The target is a bacterial DOPA 4,5-dioxygenase.

Target sequence: MMKEDTINIVGFHAHIYFDADNRDAAARVREGLTQFEVQLGRWHDKPIGPHPQAMYQVAFLPDQFGKVVPWLMLNREGLDILIHPETGDDVADHTKHSLWLGEKLELNVEFLRPRTANASLRSIRAQGEGVTPE

Starting nanobody, numbered sequentially along its chain: QVQLQESGGGLVQPGGSLRLSCAASGFNALLYLMSWVRQAPGEGREWVSFIRNGVDQTYYADSVKGRFTIARDNVKNTLYLLMDSLKSDDTAVYYCAKADTWYEFDNLDYWGQGTQVTVSS

In silico complex, binder last:
């Protein structure tokens, strides 16, 4: 088996999991993350994709890993967090390549397999709000 | 702050080629799902092509597969659509869009102004 080269990691995601009881903690973590060069995704108050509960995504480049991840270790306020690389292999990135802070959640990895992913992408549709004239 | 600016459209004959560009500012396009969407007169918007956030995995609508190529230049923070073997059915306004991830489809938050592609003899 060939070793995986870290040069193939183009970025990272962190998923900050929460529920109705600790959404305020997730909001405080989100505010703290604004100190770093990260891209904050939308709030998902219901399970979506492979994720078994509410979460939001944080995306960042490898040069932010050593700043973001230690900060989360100290400041997650008990929230469970999935951290994974982006290598092009979604299943591996959410399983054998993953890093968990707190409780490891059971992800719906079948959602990540290529057949399911391709079907989901064909259903993408545009939202008409924002800066685009219509 | 976040801006997407499409360019490169024009009038072309069937069988011709065009290269569309989408200059991104205010964010790092590598971290997002970037896409081309088109809208023909009197029609709804149609997904054309996607390139995944963080990686260069590409996806195409069946109607353009084999003819169009999406690409991303991380240094210039620019998305491209290389369009070959153009047909009259490809006539549309082409928009560049960004989304957080491929499995959240209501997250297409930002669009450019669009660039017109007209394919006619």
């Amino acid at each position: 088996m060939m070793k995986e080269d870290t040069i193939n990691i183009v970025g990272f995601h962190a998923h900050i999991y929460f529920d109705a009881d600790n959404r305020d903690a997730a909001a405080r973590v989100r505010e703290g993350l604004t100190q770093f060069e990260v891209q904050l995704g939308r709030w998902h108050d219901k399970p979506i994709g492979p994720h078994p509960q509410a979460m939001y995504q944080v995306a960042f480049l490898p040069d932010q890993f050593g700043k973001v991840v230690p900060w989360l270790m100290l400041n997650r306020e008990g929230l469970d967090i999935l951290i994974h690389p982006e290598t092009g292999d979604d299943v591996a990135d959410h399983t054998k390549h993953s890093l968990w802070l707190g409780e490891k959640l059971e992800l719906n990895v079948e959602f990540l397999r290529p057949r399911t992913a391709n079907a989901s992408l064909r259903s993408i549709r545009a939202q008409g709000e924002g800066v685009t004239p219509e | 702050q976040v801006q997407l600016q499409e360019s490169g459209g024009g009038l072309v004959q069937p069988g011709g080629s065009l290269r569309l560009s989408c200059a991104a500012s205010g964010f790092n396009a590598l971290l997002y799902l970037m896409s081309w969407v088109r809208q023909a007169p009197g029609e709804g918007r149609e997904w054309v092509s996607f390139i995944r956030n963080g990686v260069d995995q590409t996806y195409y609508a069946d109607s353009v597969k084999g003819r169009f190529t999406i690409a991303r230049d991380n240094v210039k923070n620019t998305l491209y659509l290389l369009m070959d073997s153009l047909k009259s059915d490809d006539t549309a306004v082409y928009y560049c869009a960004k989304a957080d991830t491929w499995y959240e489809f209501d997250n297409l938050d930002y669009w450019g102004q669009g660039t017109q592609v007209t394919v006619s003899s």

Every structure and binding effect we look at here is computed rather than measured.

## Mutant 1: F105Y/L108T

In our computational screen, F105Y/L108T is predicted to leave binding about unchanged. Both substitutions sit in the binder's CDR3 loop. F105 rests against the target's helical I124, and tyrosine keeps that contact while also reaching Q127. Binder position 108 goes from grazing target I124 and Q127 to grazing R42.

The pose shifts too: binder Y103 picks up target I48, while binder W102 and N107 lose some packing. Perhaps gains and losses cancel. We stay with the starting design.

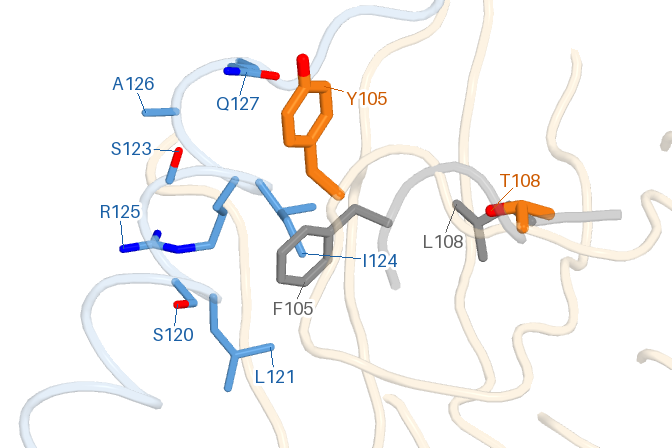
F105Y/L108T near target I124 and Q127, with old side chains in gray, new ones in orange and target residues in blue. Here and below, any dashes link polar atoms that lie close in one sampled model; the description keeps to bonds found in a majority of the models.

## Mutant 2: F105R

According to the prediction, F105R binds the target about as well as the starting design. Arginine still lies against target I124 and adds a hydrogen bond to S123, while binder Y59 loses contact with target L121. The arginine's long carbon stem can apparently stand in for a ring here. With no clear gain, we keep F105.

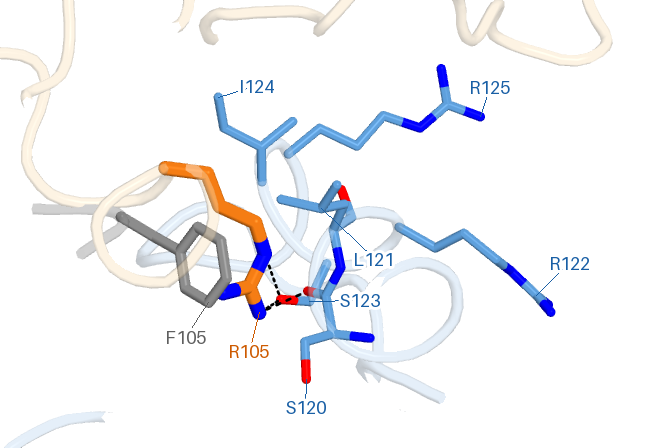
F105R beside target L121, S123 and I124.

## Mutant 3: R52S

Taken on its own, R52S is predicted to disfavor binding. In the binder's CDR2, R52 forms a salt bridge with D90 on a target helix. The mutant cannot be placed reliably, so we have no new contacts to inspect, but a short, neutral serine cannot make that bridge. Arginine stays.

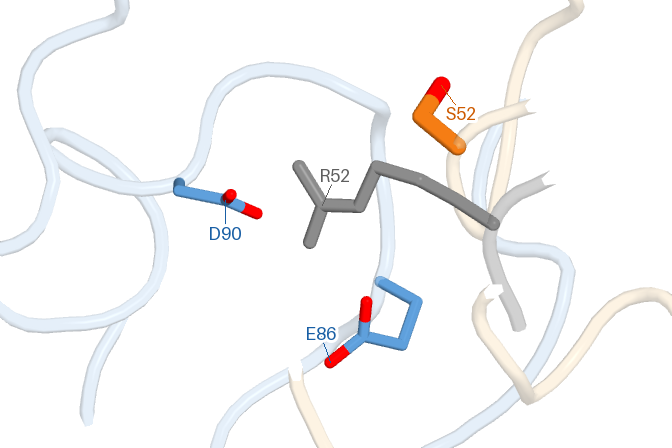
R52S with target E86 and D90.

## Mutant 4: G54I

G54I is a better predicted binder of this target than the starting design. The CDR2 glycine only brushes target V10 and E86, whereas isoleucine settles against V10, G11 and E86, all in loops. The likely benefit is a nonpolar side chain covering surface that glycine leaves open.

Elsewhere, binder N107 gains a backbone hydrogen bond to target R42, while binder W47 and F50 lose packing against target R125 and I124, respectively. We carry G54I forward.

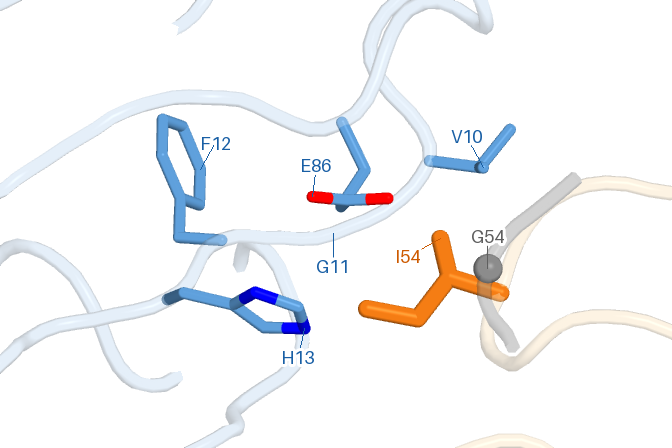
G54I beside target V10, G11 and E86.

## Mutant 5: Q57T/Y103W

With Q57T/Y103W in place, the binder is expected to underperform the best design so far. The binder's Q57, in CDR2, hydrogen-bonds to the backbone of target G88; the shorter threonine finds no lasting contact. In CDR3, tryptophan keeps Y103's packing along the target loop from I48 to H51, but loses F111 and the hydrogen bond to H51.

Binder W102 also loses target F111, although binder V55 gains target V10. Either substitution could be responsible, and we keep neither.

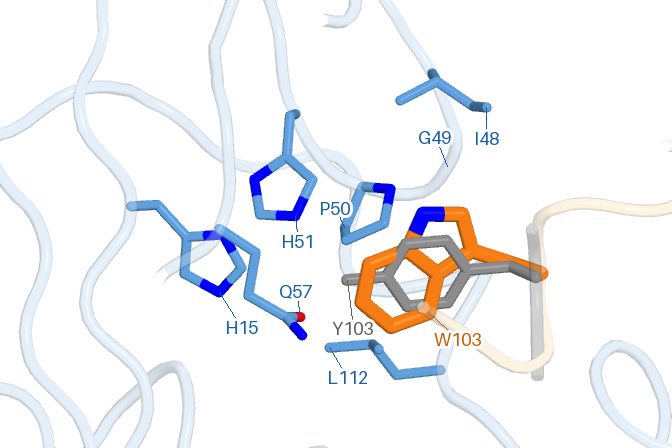
Y103W beside target I48, G49, P50 and H51.

## Mutant 6: Y103N/D109P

Our screen predicts that Y103N/D109P weakens binding greatly. Before these CDR3 substitutions, Y103 lies along the target's I48 to H51 loop and D109 makes a salt bridge with target R42. No dependable pose emerges afterward. Asparagine lacks the broad ring and proline lacks the charge, so two anchors may be lost at once. We discard the pair.

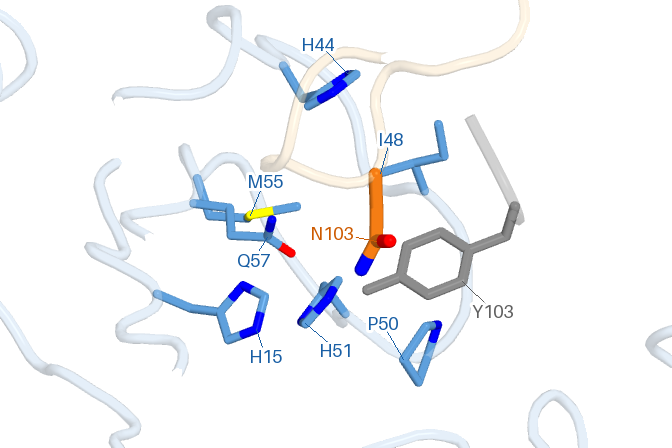
Y103N laid onto the earlier design's pose, near target I48, P50 and H51.

## Mutant 7: I54K

According to the prediction, I54K binds worse than the best design so far. It replaces the isoleucine that covers target V10, G11 and E86. You might expect lysine to pair with that glutamate, but the modelled complex is too uncertain to show it. This patch seems to prefer a branched, nonpolar side chain to a flexible, charged one, and we keep I54.

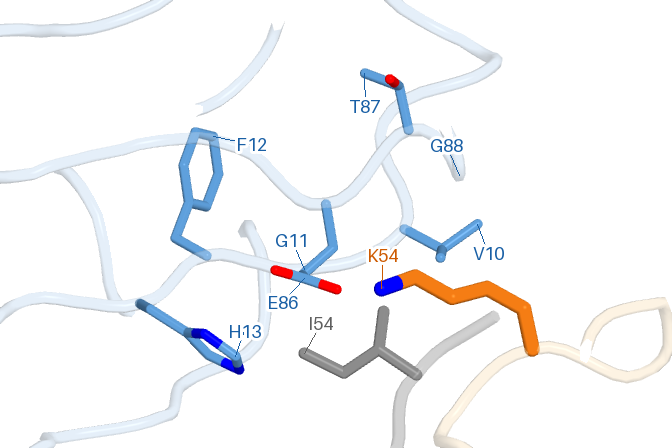
I54K laid onto the earlier design's pose, near target V10, G11 and E86.

## Mutant 8: R52A

On its own, R52A appears to disfavor binding in the computation. In the best design so far, binder R52 forms salt bridges with both E86 and D90 of the target. The mutant's placement is unresolved, but a methyl group offers those acids no charge partner, which fits what we saw with serine. We leave it behind.

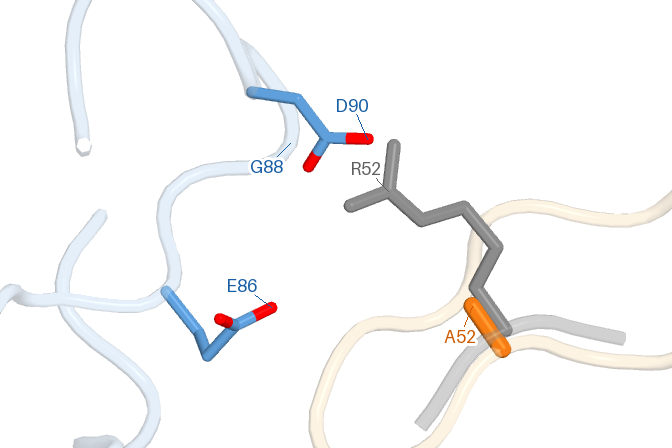
R52A with target E86, G88 and D90.

## Mutant 9: V55T

Against this target, V55T is a worse predicted binder than the best design so far. V55, in CDR2, leans on target E86. Threonine has nearly the same shape but trades a methyl for a hydroxyl, which may be costly to shield from water. Without a trustworthy pose, that remains an inference. Valine stays.

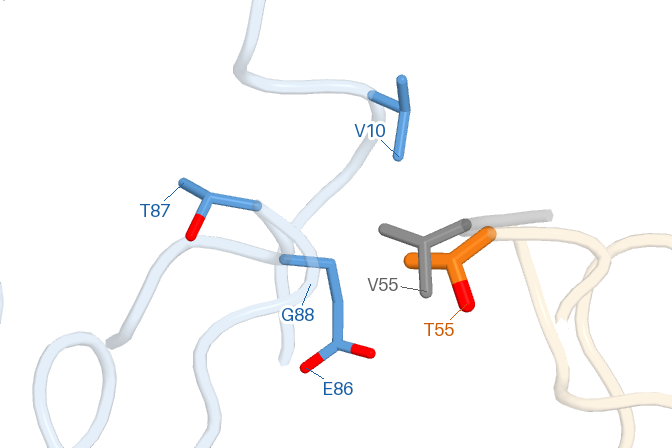
V55T near target V10, E86 and G88.

## Mutant 10: R52H

With R52H in place, the binder is predicted to fall short of the best design so far. Histidine is shorter than arginine and mostly uncharged at neutral pH, so it is probably a poor partner for target E86 and D90. Its own contacts cannot be assigned, and we retain R52.

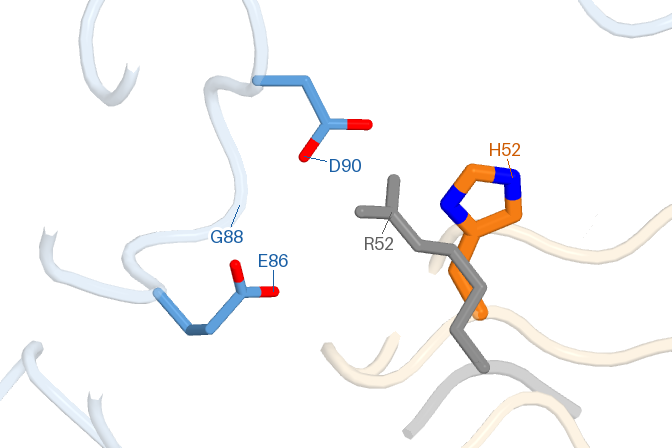
R52H with target E86, G88 and D90.

## Mutant 11: W102V/Y103E

In our screen, W102V/Y103E is predicted to weaken binding severely. Binder W102 sits against the target's helical F111 and A117, and binder Y103 spans target F111 and the I48 to H51 loop. The mutant has no well-defined pose. Removing both rings and putting a charge beside largely nonpolar surface plausibly explains the drop, though we cannot divide the blame. Both aromatics stay.

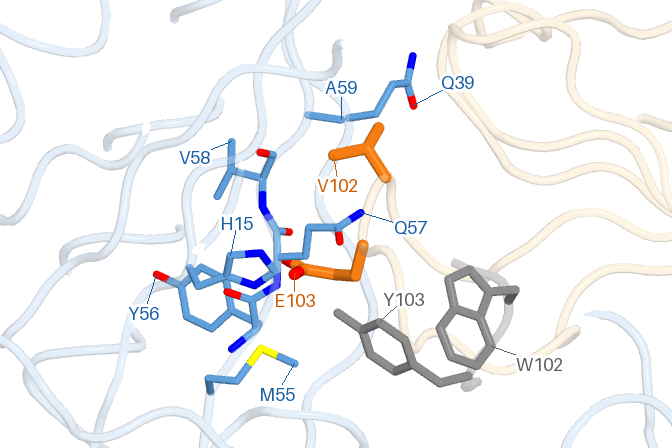
W102V/Y103E laid onto the earlier design's pose, near target H15, M55 and Q57.

## Mutant 12: R52Y

The prediction has R52Y binding far worse than the best design so far. Again the binder gives up the positive charge facing target E86 and D90. A rigid ring might also crowd the site, which would explain a larger penalty than the smaller replacements incur, but no reliable structure confirms this. We set it aside.

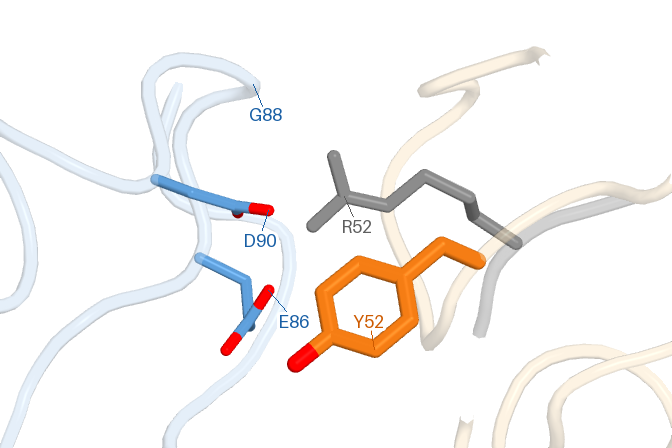
R52Y with target E86, G88 and D90.

## Mutant 13: N28G

Taken alone, N28G is computed to disfavor binding. This CDR1 asparagine only skims target L61, and the mutant's pose is uncertain, so the contacts don't explain the result. Glycine may make the loop too flexible. We keep N28.

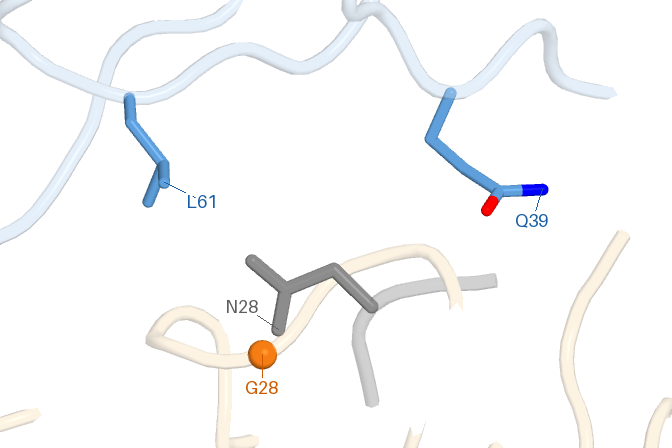
N28G near target Q39 and L61.

## Mutant 14: L31M/D109N

L31M/D109N is a far worse predicted binder than the best design so far. In CDR1, L31 nestles against target Q39, F60 and L61, while in CDR3, D109 pairs with target R42. Methionine stays nonpolar but changes shape; asparagine keeps the shape but drops the charge. The salt bridge is a natural suspect, yet we have neither a settled pose nor a single substitution to test it. Neither change goes forward.

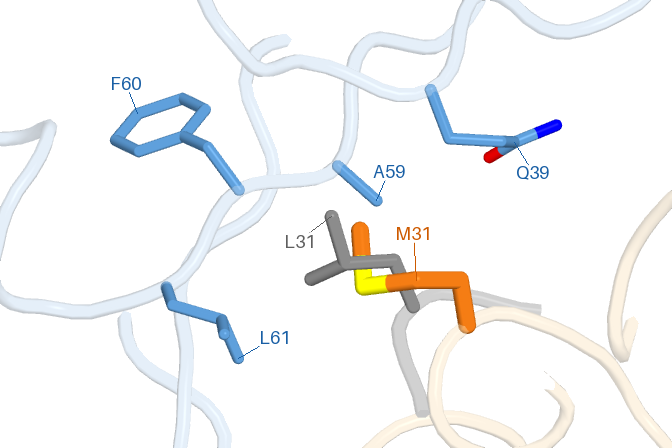
L31M beside target Q39, A59, F60 and L61.

## Mutant 15: D100R/N107F

With D100R/N107F in place, the binder is expected to fall far below the best design so far. Both original CDR3 residues engage target R42: D100 hydrogen-bonds to its backbone, and N107 packs against it and makes a backbone hydrogen bond. D100 also contacts the target's G41 and Q57.

The new arrangement is unclear. The added arginine may repel target R42, and phenylalanine may crowd this polar network. We drop both.

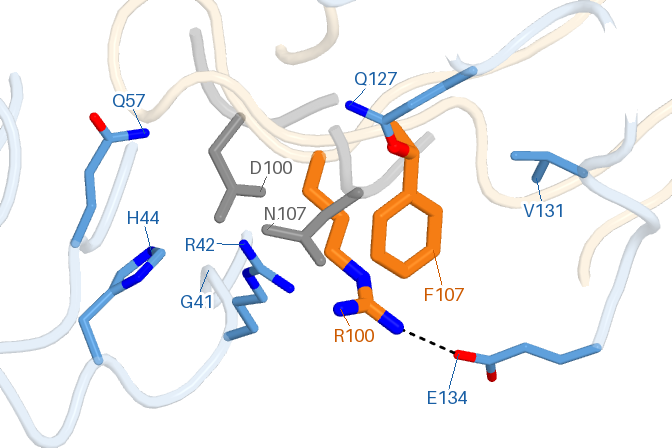
D100R/N107F near target G41, R42, H44 and Q57.

## Mutant 16: N53Y/V55T

Our screen predicts that N53Y/V55T weakens binding sharply. In CDR2, N53 hydrogen-bonds to H13 on a target strand, and V55 touches target E86. The mutant yields no reliable contacts. Since V55T alone carries a smaller penalty, N53Y probably adds harm, perhaps because tyrosine is too long to reproduce that hydrogen bond. Our best design so far still carries only G54I.

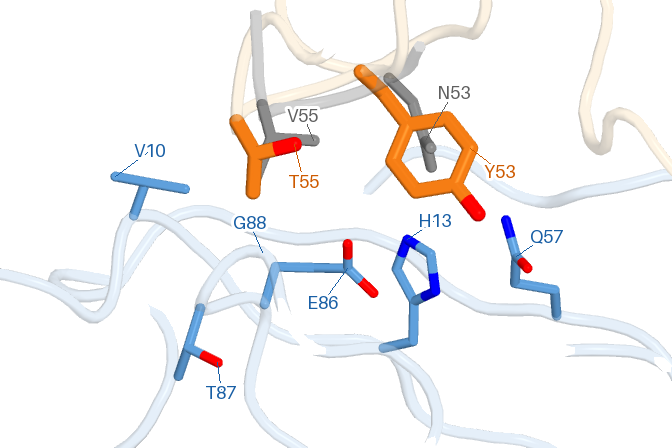
N53Y/V55T near target H13, E86 and G88.

## Mutant 17: Y32S

According to the prediction, Y32S binds far better than the best design so far. The CDR1 tyrosine rests against target Q39, whereas serine hydrogen-bonds to it. Binder N28 also gains a backbone hydrogen bond to the same glutamine. Removing the bulky ring plausibly lets CDR1 fit around Q39 and satisfy its polar groups. We carry Y32S forward alongside G54I.

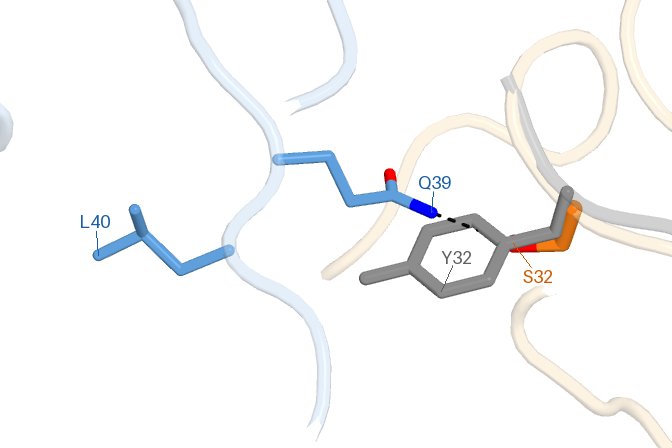
Y32S beside target Q39 and L40.

## Mutant 18: E104D/L108P

Taken as a pair, E104D/L108P is predicted to favor binding over the best design so far. In CDR3, aspartate keeps the glutamate's hydrogen bond to target H44 and its contact with I48, but no longer packs against H44. Binder position 108 stays peripheral, lightly touching target V131 as leucine and R42 as proline.

These contacts don't account for the gain. A shorter side chain and a stiffer backbone might help hold the loop in shape, but we cannot credit either substitution alone. We keep both.

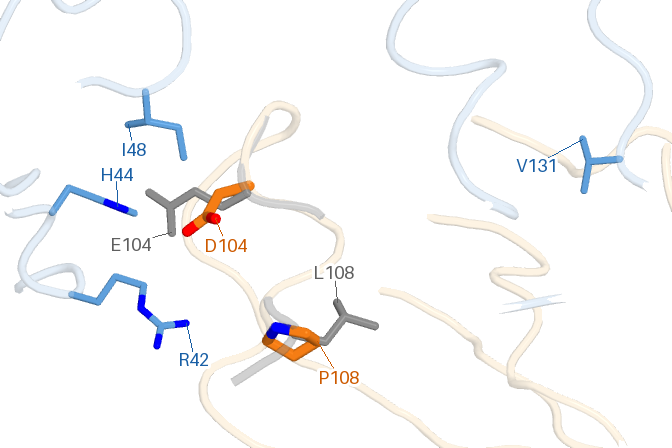
E104D/L108P near target R42, H44, I48 and V131.

## What this target wants

The best design overall carries Y32S/G54I/E104D/L108P. It is predicted to bind far better than the start, and its interface is modelled with confidence.

Final sequence: QVQLQESGGGLVQPGGSLRLSCAASGFNALLSLMSWVRQAPGEGREWVSFIRNIVDQTYYADSVKGRFTIARDNVKNTLYLLMDSLKSDDTAVYYCAKADTWYDFDNPDYWGQGTQVTVSS

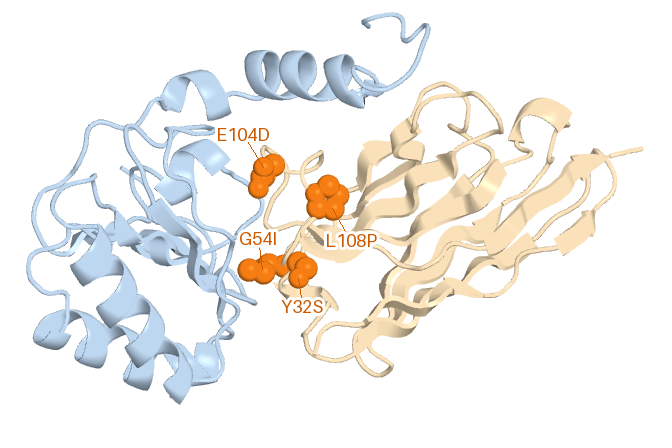
The whole final complex, with the target in pale blue, the binder in pale orange and the side chains that differ from the start as orange spheres.

So what do the predictions favor? In CDR1, they favor hydrogen bonds to target Q39, from a small polar side chain at 32 and the backbone of N28, with L31 packing alongside. Tyrosine at 32 and glycine at 28 fare worse.

In CDR2, they favor arginine at 52, facing target E86 and D90; serine, alanine, histidine and tyrosine all fall short. Branched nonpolar residues at 54 and 55 suit the target loops around V10 and E86 better than lysine at 54 or threonine at 55. Binder N53 and Q57 supply hydrogen bonds to target H13 and G88.

In CDR3, they favor the aromatic W102 and Y103 against target F111, with the tyrosine hydrogen-bonding to target H51. They also favor the acidic and polar group of binder D100, N107 and D109 around target R42, and the combination of binder D104 and P108. That evidence comes from paired substitutions, so each residue's share is less certain. Position 105 is more forgiving: phenylalanine, tyrosine and arginine all reach target I124.

Above all, the predictions argue against losing the arginine at 52, stripping the rings from 102 and 103, or disturbing the polar network around the target's R42.